Changing a nanobody against a copper ion binding protein

The target was a copper ion binding protein from Actinomycetes.

Target sequence: MMKNTPRTFVGTATFRVNNMSCGHCERALVQEISQVDGVDQVIVDLPNGTVTVVAARPVDRADIAAAVEEAGYALLP

Starting nanobody, numbered sequentially rather than by an antibody scheme: EVQLLESGGGLVQPGGSLRLSCAASGRDLSGSDMAWFRQAPGKERELVSEILGSGGTTYADSVKGRFTISRDNSKNTLYLQMNSLKPEDTAVYYCNALYANPTLVAAYWGQGTLVTVSS

A model of the two together, with the target as the first chain:
Amino acid sequence: MMKNTPRTFVGTATFRVNNMSCGHCERALVQEISQVDGVDQVIVDLPNGTVTVVAARPVDRADIAAAVEEAGYALLP
Amino acid sequence: EVQLLESGGGLVQPGGSLRLSCAASGRDLSGSDMAWFRQAPGKERELVSEILGSGGTTYADSVKGRFTISRDNSKNTLYLQMNSLKPEDTAVYYCNALYANPTLVAAYWGQGTLVTVSS
Repeated sequence: MMKNTPRTFVGTATFRVNNMSCGHCERALVQEISQVDGVDQVIVDLPNGTVTVVAARPVDRADIAAAVEEAGYALLP
Repeated sequence: EVQLLESGGGLVQPGGSLRLSCAASGRDLSGSDMAWFRQAPGKERELVSEILGSGGTTYADSVKGRFTISRDNSKNTLYLQMNSLKPEDTAVYYCNALYANPTLVAAYWGQGTLVTVSS
């Protein structure tokens, strides 16, 4: 069983994010993640507190985490 | 599936004009903020122009007076009219949309269309 998620991904990945209760904060989250090179779509599901990222080219998960932190949030384990 | 498809790029001489189109499918974006970005080789992607769902527009200083953003909501399509083109306008131009409703916030990018301004 894999204990670590691969560093990079292509296609669809879903992330859980803390404290998804601020509507205009979610716009900032979406905008920051969308600027990561290789990201084609970003979809935030507010009731479930998830962010789905669609990557057209390999995307480093650390860059997603950094974008989430830049927007004032944190990824949940 | 939501898709943004840019078209209208090409090779043009300085002083020339081009009109870019971005056709959206899979979702009605008529109330969404939409924008054109561009990225020249070796440079960061930069905002060129934005049109808000409310109709307000903004332009980068470098394109004011030369470029005009518009949309046709009946065709779910965003446009960029580019006049008086300069070599420094050479870049890949990308369409971007920010969609929101009470339960979902999403951003979408197109694949880009290349604009080359060269004599």

All structures and effects described here came from computation, and none was measured in the laboratory.

Round 1 made the changes T103N and Y108N in the nanobody's CDR3 loop, and was predicted to be severely damaging. T103 had hydrogen-bonded backbone to backbone with target L46 and rested on target P47, while Y108 lay against target Q41. The variant could not be placed reliably, so lost packing was only a possible cause. The starting design remained the baseline.

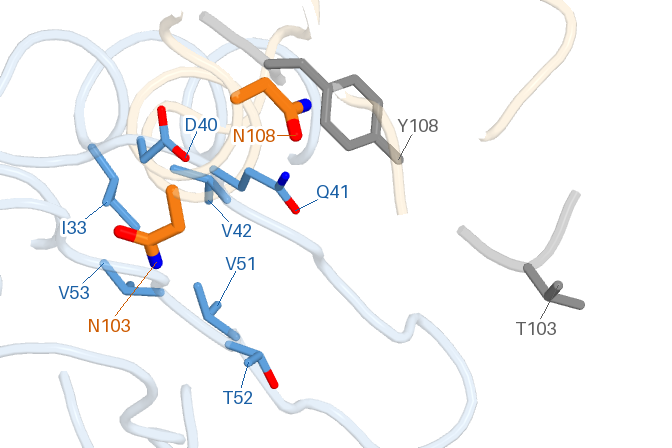
T103N and Y108N overlaid on the earlier pose near target D40, Q41 and V42, with old side chains gray, new ones orange and target residues blue. Only one of the repeated predictions is pictured each time, with dashes for its possible hydrogen bonds; only those that persist from model to model count as bonds in the text.

Round 2 paired L98D with A107Y in CDR3, a combination predicted to be highly damaging. L98 had leaned on R27 and V30 of the target helix, and A107 had bonded to the backbone of target V42. No dependable binding mode emerged. Aspartate may have removed nonpolar contact, or tyrosine may have crowded the helix.

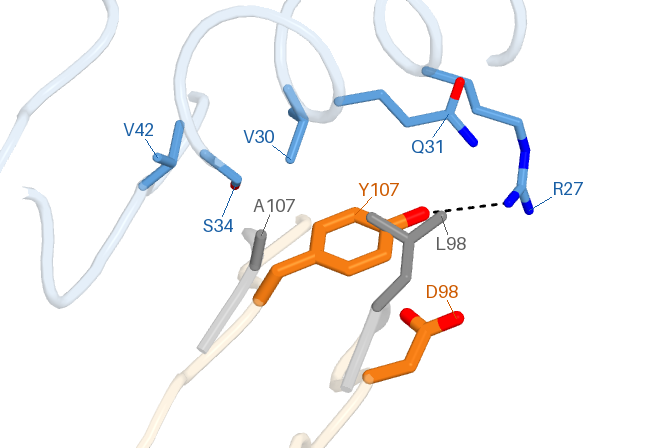
L98D and A107Y beside target R27, V30, Q31, S34 and V42.

In round 3, V105A and Y108F were predicted to be very damaging. Nanobody V105 had fitted against target R27 and V30 while its backbone paired with target V44. Alanine would fill less of that space, and phenylalanine would remove the hydroxyl from the ring beside target Q41, but the modelled complex was too uncertain to confirm either explanation.

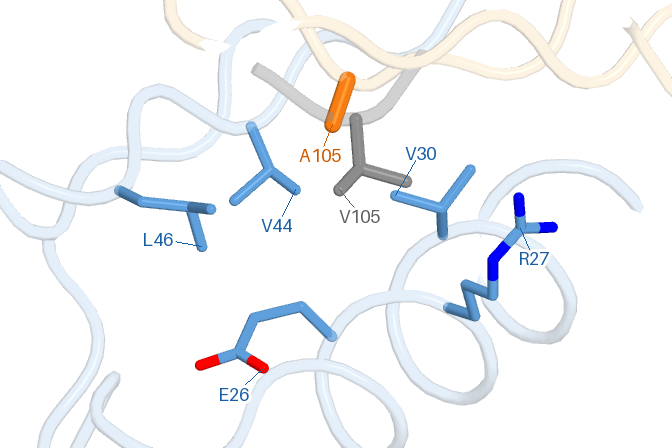
V105A superimposed on the earlier pose, with target E26, R27, V30 and V44.

Round 4 tried T103N with A106M, and the prediction was again severely damaging. A106 had sat against I43 on the target strand, and T103 against target P47. The variant found no convincing position. T103N had now appeared in two failures, which cast suspicion on it without isolating it.

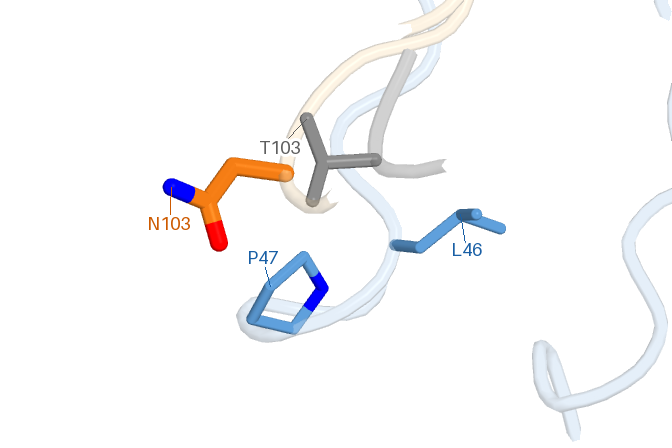
T103N next to target L46 and P47.

T103D and Y108F, in round 5, were predicted to be strongly damaging. Aspartate replaced threonine's branched side chain with a charged one, plausibly a poor neighbour for the nonpolar ring of target P47. Without a trustworthy structure, the fate of that contact and of the packing on target Q41 was unknown.

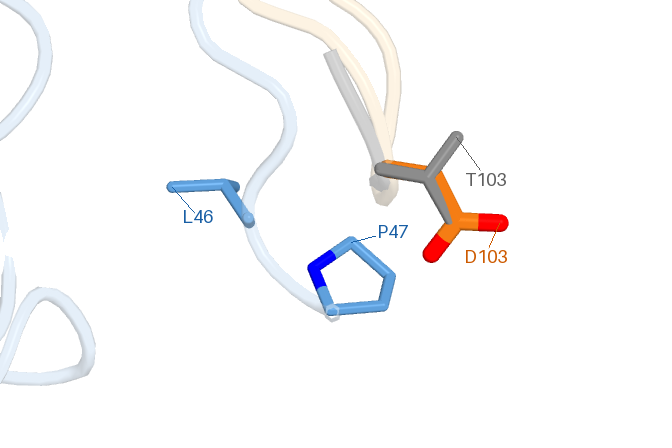
T103D alongside target L46 and P47.

Round 6 introduced A106T and Y108W, which were predicted to be damaging, though less so than the earlier pairs. Both enlarged side chains lying on the target strand, at its I43 and Q41 respectively. The extra bulk may have fitted poorly, but the new contacts could not be established.

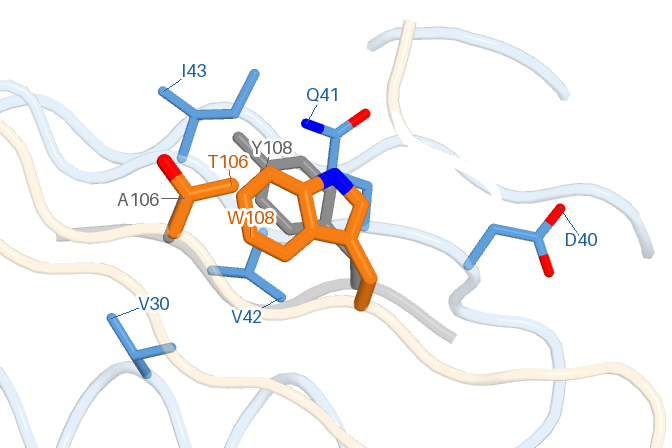
A106T and Y108W with target D40, Q41, V42 and I43.

Round 7 combined L98R and V105A, with an effect predicted to be severely damaging. Both original residues had covered target R27 and V30. No reliable arrangement was found, perhaps because the changes reduced that hydrophobic cover and brought a positive charge near the target's arginine.

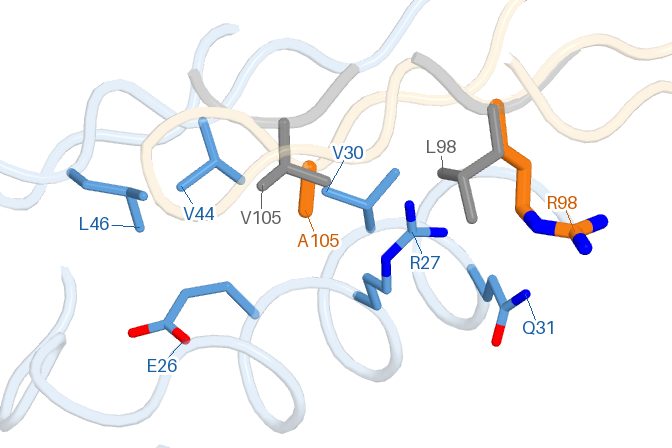
L98R and V105A laid over the earlier pose, near target E26, R27, V30 and Q31.

Round 8 made the single CDR3 change L104E, predicted to be advantageous. Glutamate lay against target I43 just as leucine had, so this contact did not explain the gain. Possibly its methylene groups preserved the packing while its charged tip suited the solvent. E104 entered the baseline.

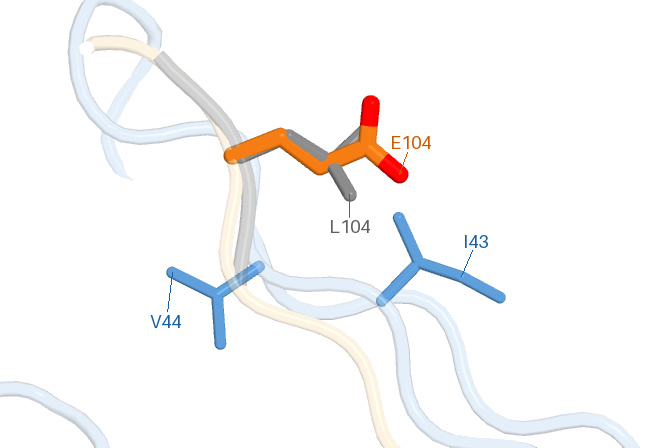
L104E beside target I43 and V44.

In round 9, V105H alone was predicted to be highly damaging. In the new baseline, V105 nestled against target E26 and V30 and kept its backbone bond to target V44. With histidine the nanobody's placement became uncertain, suggesting that a larger, polar ring did not fit between helix and strand.

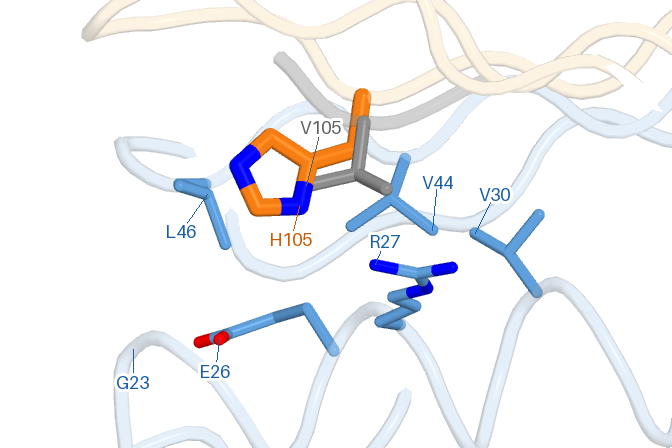
V105H among target E26, R27, V30, V44 and L46.

Round 10 brought V105I and A107D, also predicted to be very damaging. The backbones at these positions had paired with target V44 and V42, and the variant gave no credible complex. Isoleucine may have been too large, or aspartate may have been costly to bury against the target.

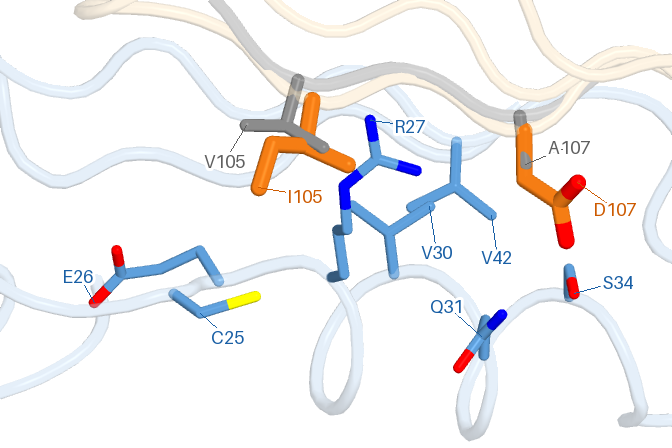
V105I and A107D placed on the earlier pose, with target E26, V30, S34 and V42.

For round 11, D33S in CDR1 accompanied A106R, and the pair was predicted to be severely damaging. Serine could not reproduce the salt bridge from D33 to target R27, and arginine put a long, charged chain where alanine had met target I43. Either could have mattered, and the new interface remained unresolved.

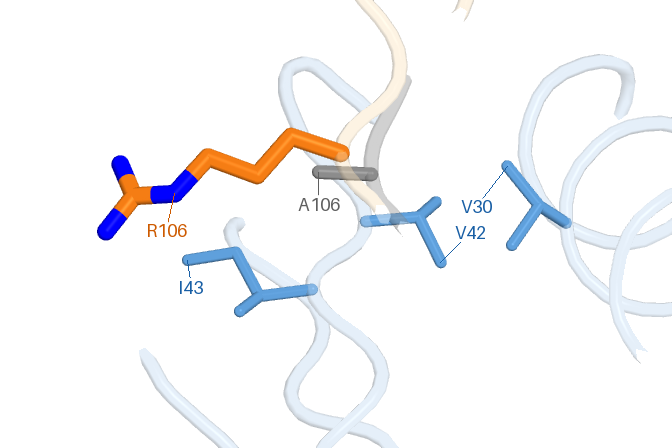
A106R near target V30, V42 and I43.

Round 12 tested L98Y with A107M and was predicted to be advantageous. Baseline L98 reached only target R27, whereas tyrosine also reached target V30. M107 kept the backbone bond to target V42 and added packing against target V30, Q31 and S34, probably because its flexible, nonpolar chain could follow the helix surface. Elsewhere, nanobody E50 gained a salt bridge to target R27, and nanobody W109 lost its hydrogen bond to the backbone of target S34. Both changes were carried forward.

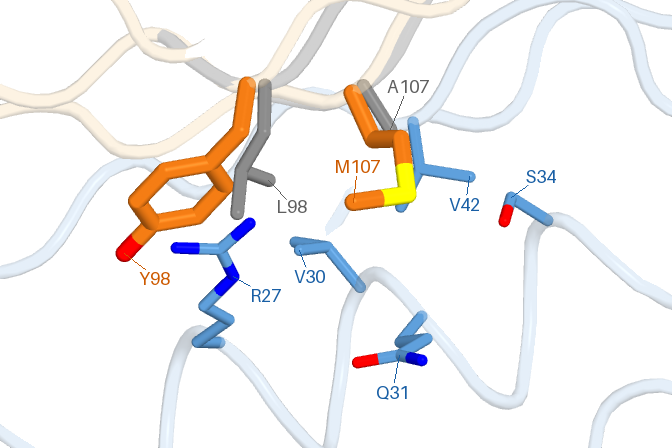
L98Y and A107M with target R27, V30, Q31, S34 and V42.

E104D and Y108S, in round 13, were predicted to be strongly damaging. Both shortened side chains that had rested on the target strand, E104 on its I43 and Y108 on its Q41. Lost reach was a reasonable guess, although no firm structure supported it.

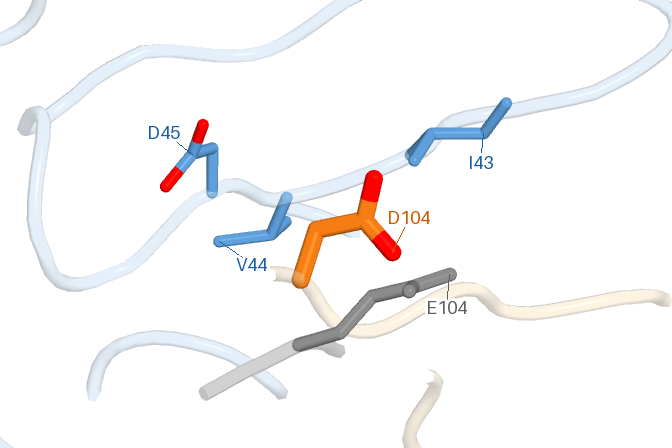
E104D beside target I43, V44 and D45.

Round 14 made S32N in CDR1 and G56S in CDR2, together predicted to be advantageous. Neither position touched the target consistently, before or after. Nanobody W109 regained its hydrogen bond to target S34, which hinted at an indirect effect but left the cause unclear. Both changes joined the baseline.

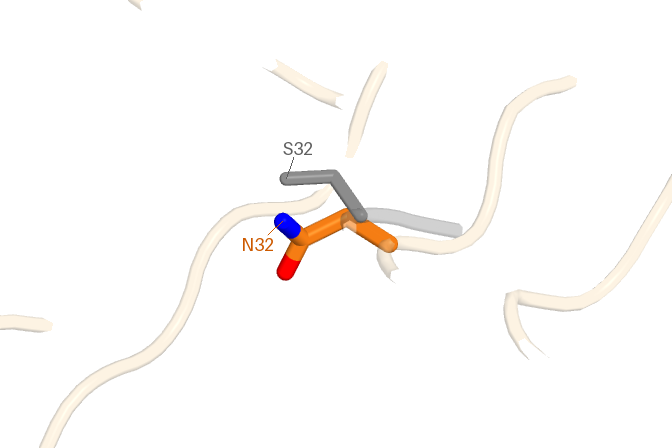
S32N, with no target residue near enough to draw.

In round 15, N101S in CDR3 was predicted to be tolerated, with essentially no effect. Asparagine and serine each only grazed target L46, so there was apparently little to gain or lose. The baseline kept N101.

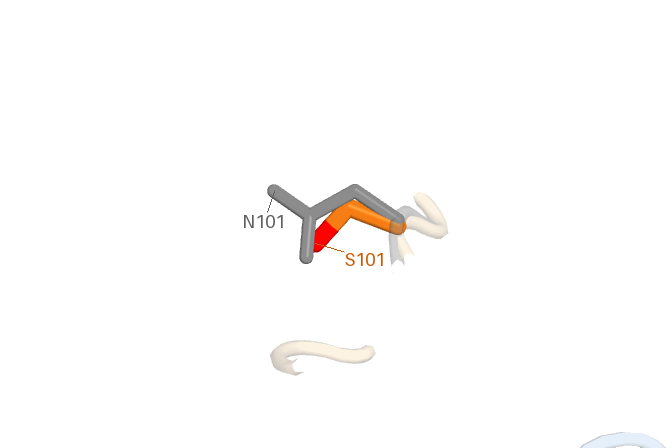
N101S, with no target residue within drawing range.

Round 16 made Y98T alone, a change predicted to be damaging. Tyrosine had spanned target R27 and V30, but threonine merely brushed R27, and the salt bridge from nanobody E50 to that arginine disappeared. The ring may therefore have both covered the helix and helped position the arginine.

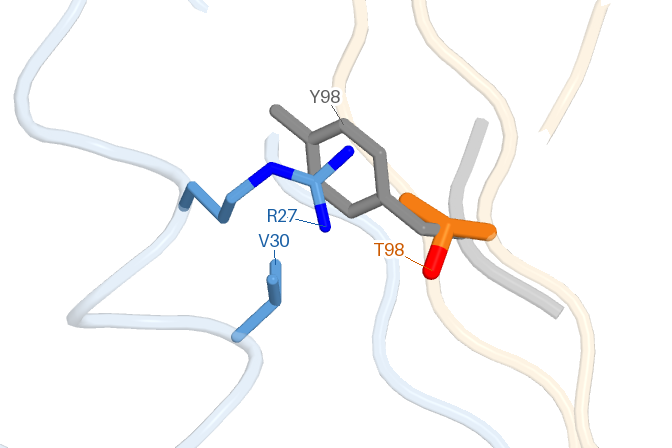
Y98T facing target R27 and V30.

T103S and Y108R followed in round 17 and were predicted to be severely damaging. Serine retained the contacts with target L46 and P47. Arginine still lay against target Q41 and even hydrogen-bonded to it, but the backbone of nanobody V2 lost its own bond to Q41. That exchange did not readily explain so large a decline.

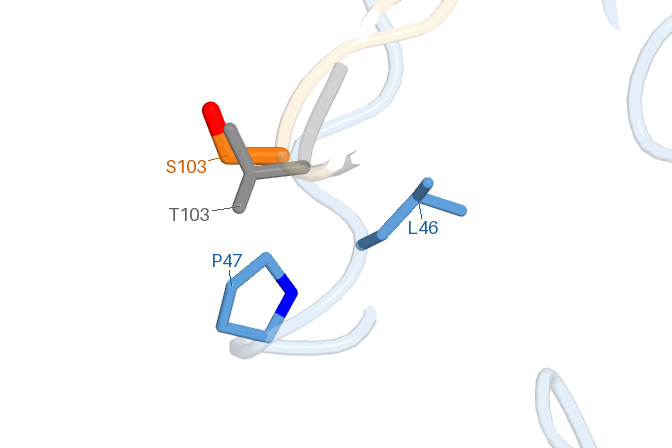
T103S next to target L46 and P47.

Round 18 restored two starting residues through Y98L and M107A, which was predicted to be damaging. Leucine lost touch with target V30, and alanine kept only the backbone bond to target V42. Nanobody E50 again lost its salt bridge, and renewed contact between nanobody V105 and target R27 evidently did not compensate.

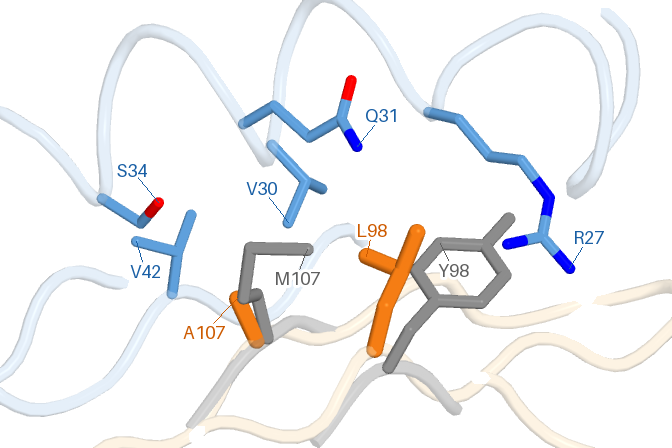
Y98L and M107A near target R27, V30, Q31, S34 and V42.

Round 19 combined E104L with M107S, and the result was predicted to be highly damaging. Leucine still met target I43, while serine held the backbone bond to target V42 but gave up the packing on target V30, Q31 and S34. Both the uncovered helix and the reversal of round 8 may have contributed.

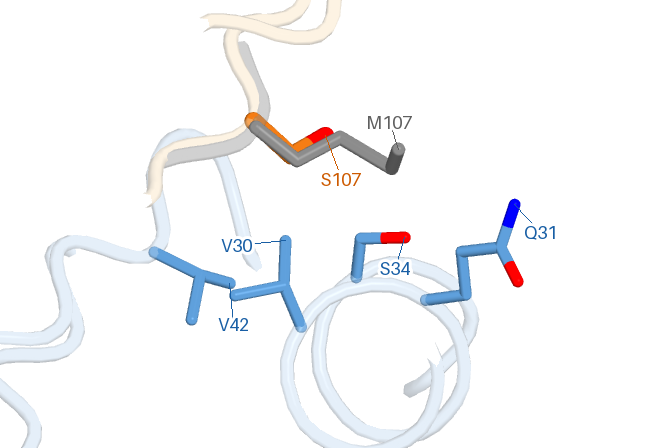
M107S with target V30, Q31, S34 and V42.

The best design was the baseline from round 14, carrying S32N, G56S, L98Y, L104E and A107M. Together these were predicted to be highly advantageous over the start, and the interface was modelled with confidence.

Final nanobody: EVQLLESGGGLVQPGGSLRLSCAASGRDLSGNDMAWFRQAPGKERELVSEILGSGSTTYADSVKGRFTISRDNSKNTLYLQMNSLKPEDTAVYYCNAYYANPTEVAMYWGQGTLVTVSS

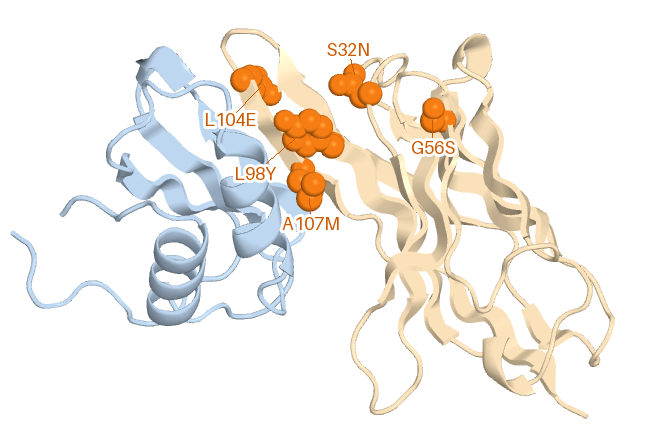
The final complex, with the target pale blue, the nanobody pale orange and side chains that differ from the start as orange spheres.

The predictions favored a binder that ran along the target's strand, pairing the backbones of nanobody positions 103, 105, 107 and 109 with target L46, V44, V42 and D40. On the helix side, they favored a compact valine at 105, an aromatic tyrosine at 98 and, alongside it, a long, nonpolar methionine at 107, all gathered around target V30. The nanobody's acidic D33 and E50 complemented target R27.

Along the strand, glutamate was preferred to leucine at nanobody position 104. T103, a small A106 and an aromatic Y108 were best retained, although they were only ever changed in pairs. Away from the interface, N32 and S56 helped jointly for unclear reasons. The predictions argued against histidine at 105 and threonine at 98. Less certainly, because the evidence came from paired changes, they also disfavored resizing V105, shrinking M107, or placing charge at 98, 103, 106, 107 or 108.